# Mutations in a minibinder against Wallemia hydrophobin

The starting design is a helical minibinder of 83 residues that lays its second and third helices against a hydrophobin from Wallemia. All structures and binding effects described here are computed, not measured.

Target sequence: MFKLATVSALLATAALVSAGGPAEVCTGSGGGCVDYQVTKDCCAAVDQNTRFDEVFHQCIPLLANGINTGGMVDCCESRGAGSREEEIGAATGVC

Starting design: SLMIRLMLIGSKQNAEIARELAKFNKKAAILLDQVEDDIELFEQNRDAGERGDENAIEDLTTIHQVISQRVGNFTQELIAEAQ

In silico complex, binder last:
């Protein structure tokens, strides 16, 4: 098996700022977990240039304009959730 | 241009990484499908970027960076799970 860690270390420098900005999630009670269904629904509703990431359960920007953060906050709140920004590919658990 | 070509090559290399991971990890198969869709989006914007449209160049850069971040962080998660 080849060493994925070497390739991963180069890719892990993705802490560099993305041109499209951070990911958005709708959060559950207390804000410590991601509300999977609300995040997925709101991500689809607020911008066609977003993707709901099924691996990391977050709404990610696909283009440099980023995510309509205000729209995500409003959508999350209208469904009874909180919201926050997080790093693309963050390993936050779902509720 | 050379910059746009290098971004596409790098994005396709990340797809190859995801494809290798998908041989033994179900989440990696989902990641691969999403990376392949993002490469299509890259290619849809490529002509404008090659014409020098600065907004298109920023979009291509964003797509490339998102692919790189997702594959990199997924790989780090796999390493952490193995511990």
């Amino acid at each position: 098996m080849f060493k994925l860690a070497t390739v991963s270390a180069l890719l892990a420098t993705a802490a560099l700022v993305s041109a499209g900005g951070p990911a958005e999630v709708c959060t559950g009670s207390g804000g410590g977990c991601v509300d999977y269904q609300v995040t997925k629904d709101c991500c689809a509703a607020v911008d066609q240039n977003t993707r709901f990431d099924e691996v990391f359960h977050q709404c990610i920007p696909l283009l440099a304009n980023g995510i309509n953060t205000g729209g995500m906050v409003d959508c999350c709140e209208s469904r009874g959730a909180g919201s926050r920004e997080e790093e693309i590919g963050a390993a936050t658990g779902v509720c | 241009s050379l910059m746009i070509r290098l971004m596409l090559i790098g994005s396709k290399q990340n797809a190859e990484i995801a494809r290798e991971l998908a041989k033994f990890n179900k989440k990696a198969a989902i990641l691969l499908d999403q990376v392949e869709d993002d490469i299509e989006l890259f290619e849809q914007n490529r002509d404008a970027g090659e014409r020098g449209d600065e907004n298109a160049i920023e979009d291509l850069t964003t797509i490339h960076q998102v692919i790189s971040q997702r594959v990199g962080n997924f790989t780090q998660e796999l390493i952490a799970e193995a511990q």

On binder helix 2, Q34, D37 and D38 gather around target R51, the aspartates forming salt bridges, while I30 and L41 rest on target V55 and L62. Helix 3 runs from target L63 and A64, past A19, I60 and I88, to V55, F56 and A91, meeting mostly loops.

Each mutant is built on and compared with the reference, meaning the best design so far. All mutations are in the binder.

## D59L

Binder D59, on helix 3, packs against target L63 and hydrogen-bonds to the A64 backbone. The leucine mutant is predicted to be a far weaker binder than the starting design. It has no reliable pose, plausibly because a leucine side chain cannot supply that hydrogen bond.

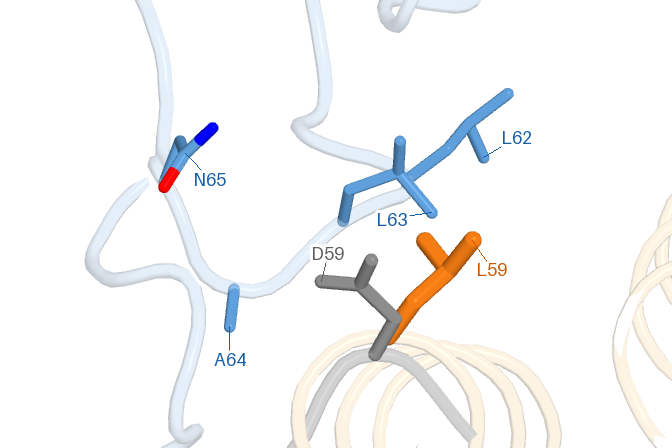
D59L is overlaid on the earlier pose near target L63 and A64, with the old side chain gray, the new one orange and target residues blue. These views use one predicted model apiece and draw its polar contacts as dashes; only those that persist from model to model count as bonds in the text.

## I30R

Binder I30, on helix 2, rests against target V55. Introduced here, arginine is a predicted setback for binding. The pose becomes uncertain, and a charged group may be a poor partner for valine.

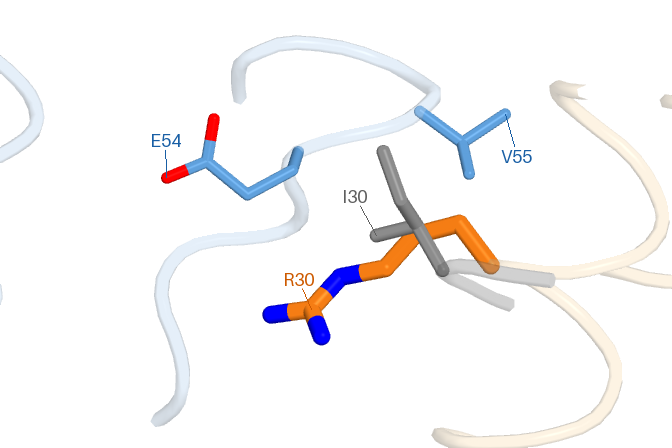
I30R is shown beside target E54 and V55.

## I63Y+S68Q

On helix 3, binder I63 grazes target L62 and L63, while S68 has no consistent partner. Per the model, binding after I63Y+S68Q moves downward. The mutant cannot be placed with confidence. Tyrosine may crowd the leucines, but the two mutations' effects cannot be separated.

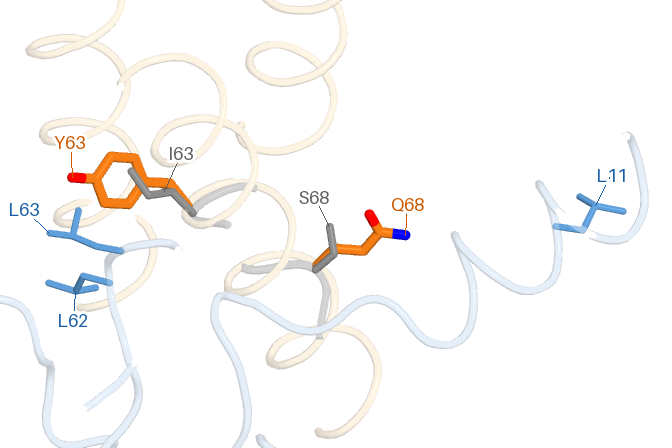
I63Y+S68Q is shown with target L11, L62 and L63.

## I63N

Binder I63, lightly touching target L62 and L63, now changes alone. The asparagine mutant is predicted to bind far more weakly than the reference. No dependable pose emerges, suggesting that this position needs a nonpolar side chain despite its slight contact.

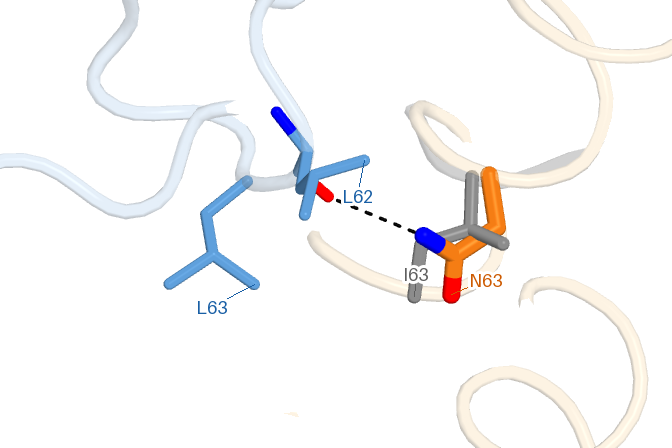
I63N appears next to target L62 and L63.

## I30M

Methionine replaces the binder isoleucine that leans on target V55. The change is computed to be about neutral, and the reference stays. M30 packs against target E54 instead, so a flexible nonpolar residue apparently trades one contact for another where arginine does not.

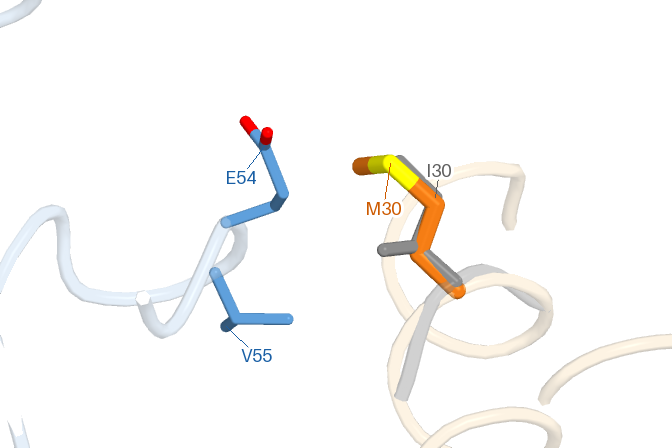
I30M is drawn with target E54 and V55.

## T62G

Binder T62, on helix 3, sits against target L63 and A64. With glycine, modelled binding falls sharply. The pose is unresolved, and glycine probably both removes the packing and loosens the helix.

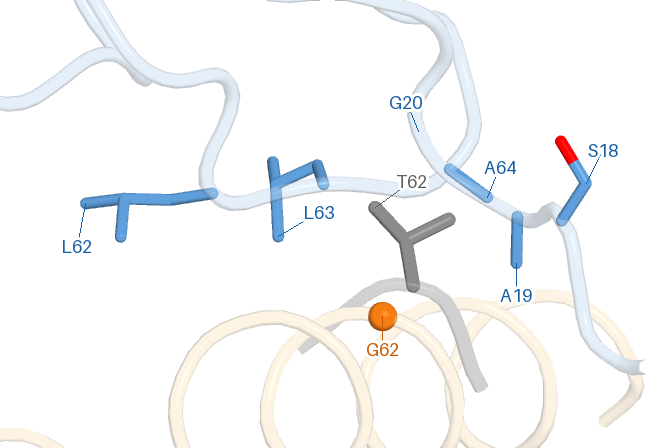
T62G is shown with target S18 to G20 and L62 to A64.

## E58A+Q69L

On helix 3, binder E58 brushes target A64 and Q69 lies against target I88. The double mutant is a far stronger predicted binder and becomes the reference.

A58 still only brushes A64, and L69 keeps the I88 contact. Leucine likely suits that hydrophobic partner better than a polar amide does, while alanine favors a helix and removes a charge. Neither is tested alone, so the gain belongs to the pair.

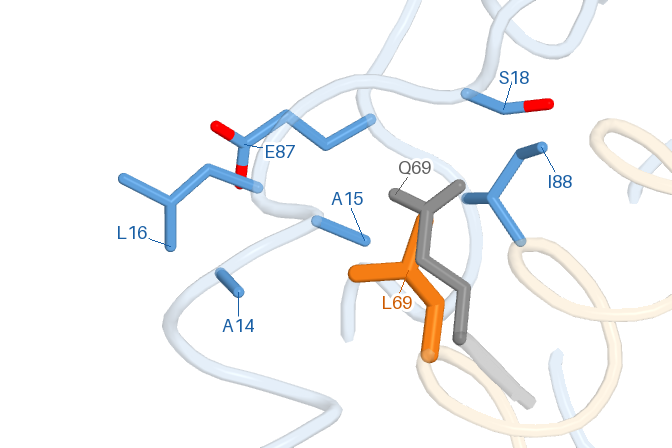
Q69L is shown among target A15, L16 and I88.

## E54P

Binder E54, on helix 3, makes no lasting target contact. Proline here is a computed setback for binding. It also stays clear of the target, so contacts do not explain the loss, though proline may distort the helix.

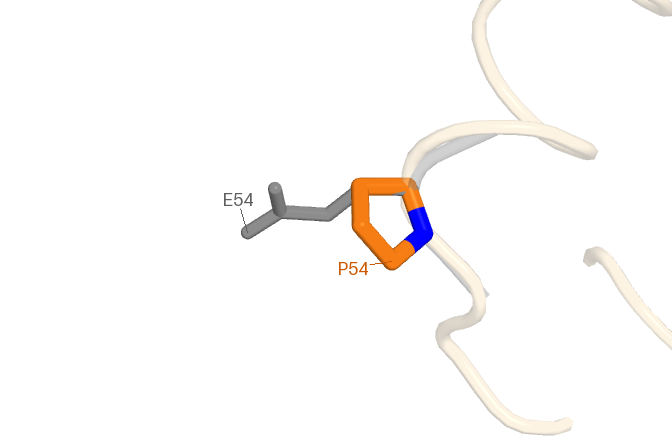
E54P is shown with the old binder overlaid on the new pose and no target residue close enough to draw.

## K27E

Binder K27, on helix 2, just reaches target V55. With glutamate, predicted binding declines relative to the reference. The contact remains marginal, so the cause may be the charge reversal near the acidic target residues D53 and E54.

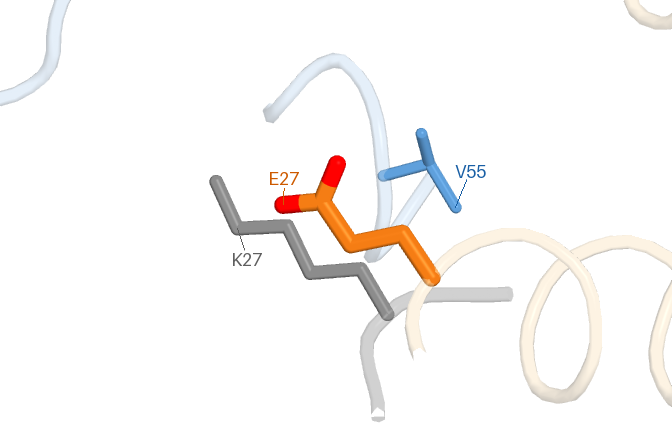
K27E appears beside target V55.

## N14G+F74E

Binder N14, on helix 1, has no regular target partner, whereas F74, on helix 3, packs against target V55 and F56. This mutant is expected to be a far weaker binder than the reference. It yields no trustworthy pose. A carboxylate against a hydrophobic patch is a likely cause, although the glycine may contribute.

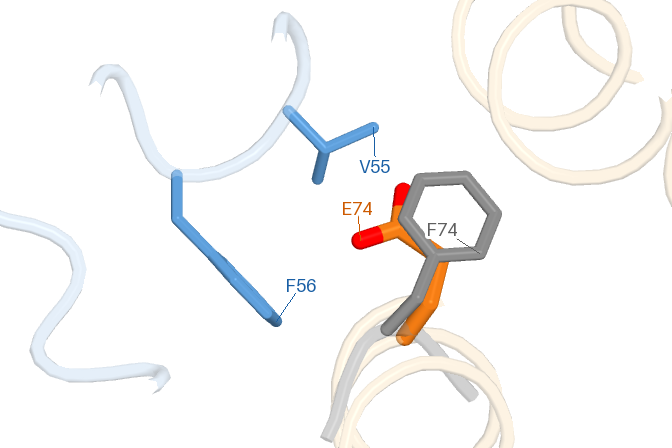
F74E is drawn with target V55 and F56.

## F74R

Here only binder F74, the partner of target V55 and F56, changes. Arginine is a large predicted setback. It keeps V55 but loses F56, and the binder shifts.

Binder K27, I63 and N73 gain packing on target V55, L63 and F56 respectively, but Q65 loses its hydrogen bond to target A19 and N73 its packing on target G89. Both charged replacements of F74 are consistent with its ring acting as an anchor.

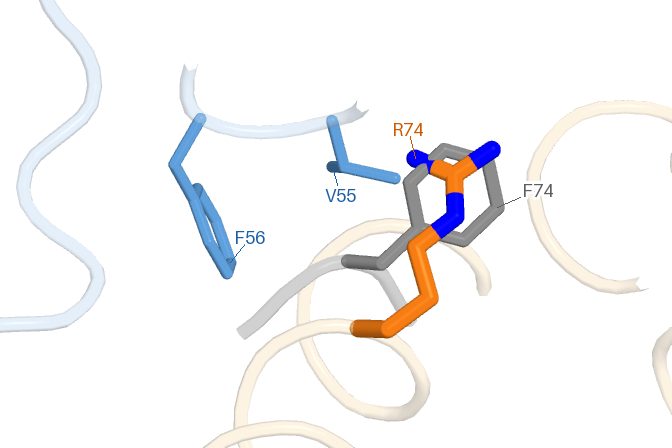
F74R is shown beside target V55 and F56.

## K27R

Arginine replaces the binder lysine that skims target V55. Per the model, binding moves downward. R27 hydrogen-bonds to the V55 backbone, but the pose shifts, perhaps costing more than the bond returns. Charge alone therefore cannot explain the preference for lysine.

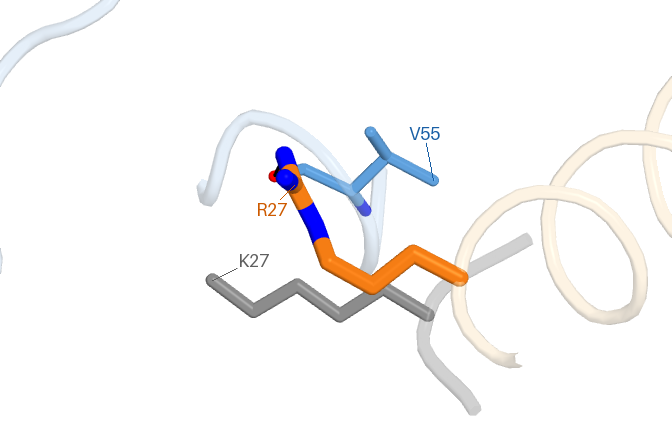
K27R is drawn next to target V55.

## N14Y

Binder N14, on helix 1, lacks a stable target contact. The tyrosine mutant is a weaker predicted binder than the reference. Y14 finds no partner either, although binder T75 gains packing on target L11. These contacts leave the loss unexplained.

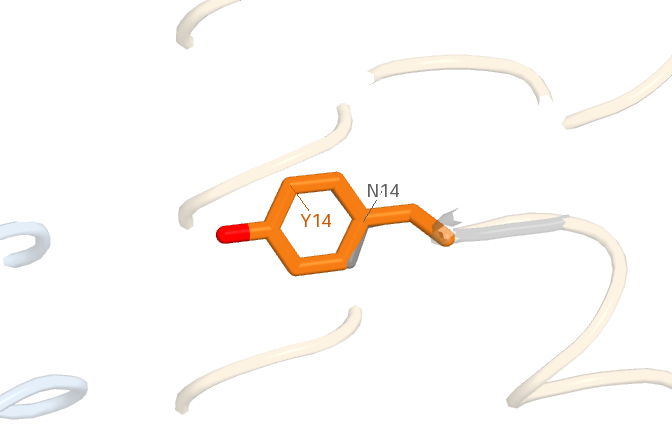
N14Y is shown with the old binder laid onto the new pose and no target residue within drawing range.

## E77R

Binder E77, on helix 3, lightly touches target A91. Arginine is a predicted improvement for binding and joins E58A+Q69L in the reference. R77 has no persistent contact in this mutant, while binder I63 gains packing on target L63. Local contacts offer little explanation, but reducing the binder's excess negative charge may help.

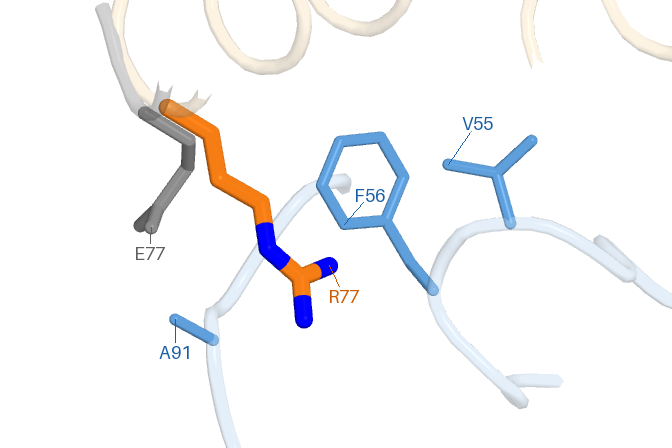
E77R appears with target V55, F56 and A91.

## V66N

Binder V66, midway along helix 3, makes only glancing contact with target I60, P61 and I88. With asparagine, computed binding moves upward, and this mutant becomes the reference.

N66 hydrogen-bonds to target S18 and the P61 backbone while packing against I88. Its amide probably satisfies polar groups that valine cannot. Elsewhere, binder Q34 leaves target R51 to hydrogen-bond with D53 and the E54 backbone, and binder I63 and R70 lose packing on target L63 and D53 respectively.

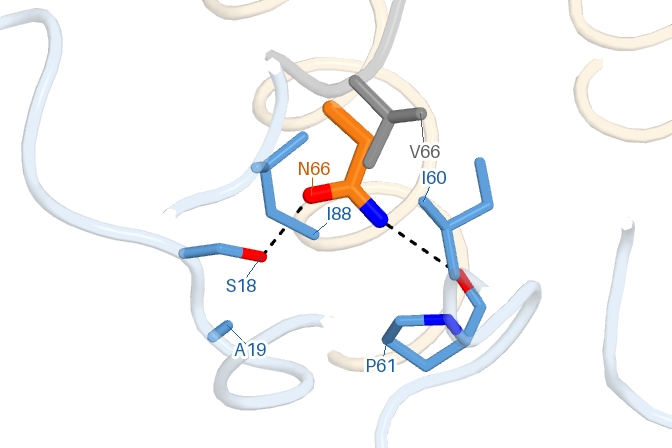
V66N is shown among target S18, I60, P61 and I88.

## D59H+R70V

Binder D59 holds target L63 and the A64 backbone. Binder R70, also on helix 3, forms a salt bridge with target D53 and packs against F56, I60 and I88, though it lies near the like-charged R51. The double mutant is predicted to bind more weakly than the reference.

H59 preserves the hydrogen bond and adds packing on A64, whereas V70 retains only F56. Other contacts rearrange, with binder N66 losing target I88 and N73 its bond to target G89. Losing arginine's reach and salt bridge is the likelier cause, but neither mutation is isolated.

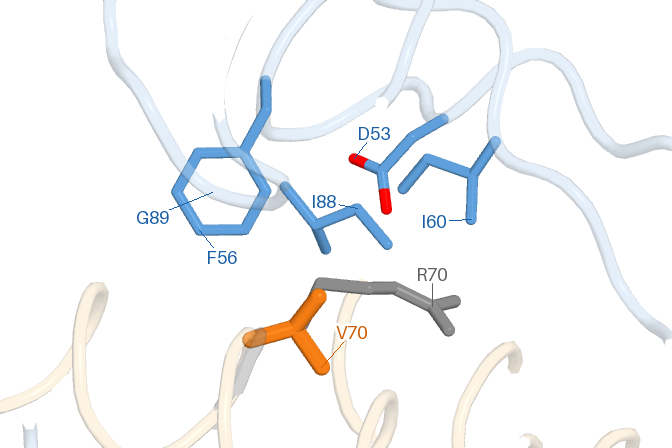
R70V is drawn with target D53, F56, I60 and I88.

## D37S

Binder D37, on helix 2, initially forms a salt bridge with target R51 but only grazes it in the current reference. Serine is about neutral for predicted binding and is not carried forward. It grazes R51 too, and binder D38 probably supplies the charge pairing that matters.

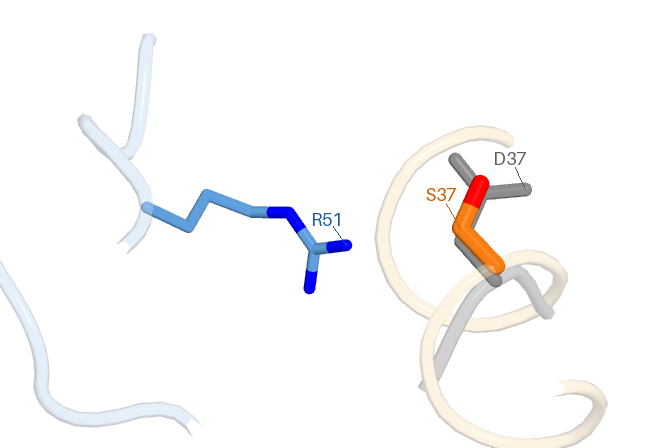
D37S appears beside target R51.

## L69I

In the current reference, binder L69 nestles against target A15, L16 and I88. With isoleucine, modelled binding moves neither clearly up nor down, so leucine stays. I69 keeps only I88, binder N73 loses its bond to that residue's backbone, and F74 loses target F56. The thinner contacts do not account for the level outcome.

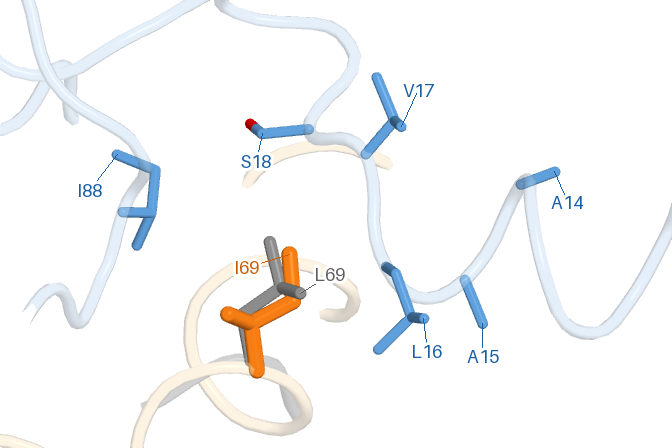
L69I is shown with target A15, L16 and I88.

## R77K

Binder R77 rests on target A91 in the current reference. The lysine mutant is predicted to be about equally effective and is not adopted. K77 keeps that packing, suggesting that either long, positive side chain serves.

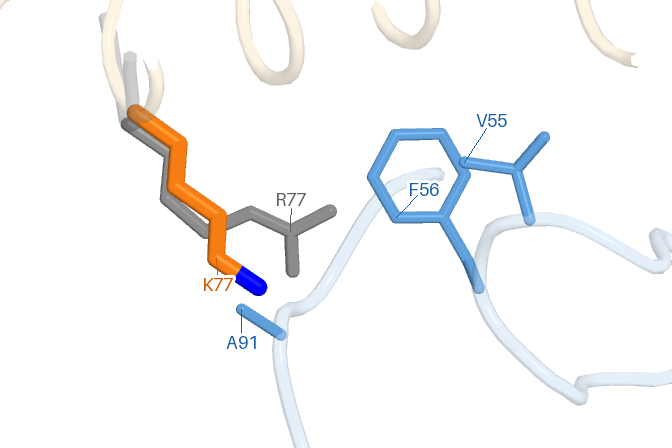
R77K is drawn with target V55, F56 and A91.

## E58A+V66N+Q69L+E77R

The best design in the series carries these mutations. It is predicted to bind far better than the starting design, and its interface is modelled with confidence.

Final design: SLMIRLMLIGSKQNAEIARELAKFNKKAAILLDQVEDDIELFEQNRDAGERGDENAIADLTTIHQNISLRVGNFTQRLIAEAQ

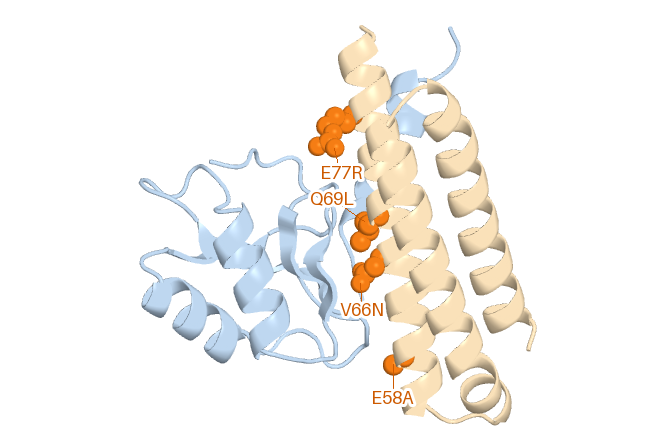
The final complex shows the target in pale blue and the binder in pale orange, with side chains that differ from the start as orange spheres.

The predictions favor an interface carried by binder helix 3, with nonpolar side chains on the target's hydrophobic patches. That means phenylalanine at 74 against target V55 and F56, leucine or isoleucine at 69 against I88, and isoleucine at 63 near L62 and L63.

Between these patches, they favor polar groups that reach the target's loops. Binder D59 bonds to the backbone of target A64, T62 to G20, Q65 to A19 and N73 to I88 and G89, while N66 links target S18 and P61. Binder R70 and D38 pair with target D53 and R51. Position 77 does best with a positive residue, 30 with isoleucine or methionine, and 27 with lysine, while 37 tolerates serine.

The predictions argue against charge at binder positions 30 and 74, leucine at 59, glycine at 62, asparagine at 63 and proline at 54. They also caution against judging by contacts alone, since R27 adds a hydrogen bond and Y14 lies off the interface, yet both lower computed binding.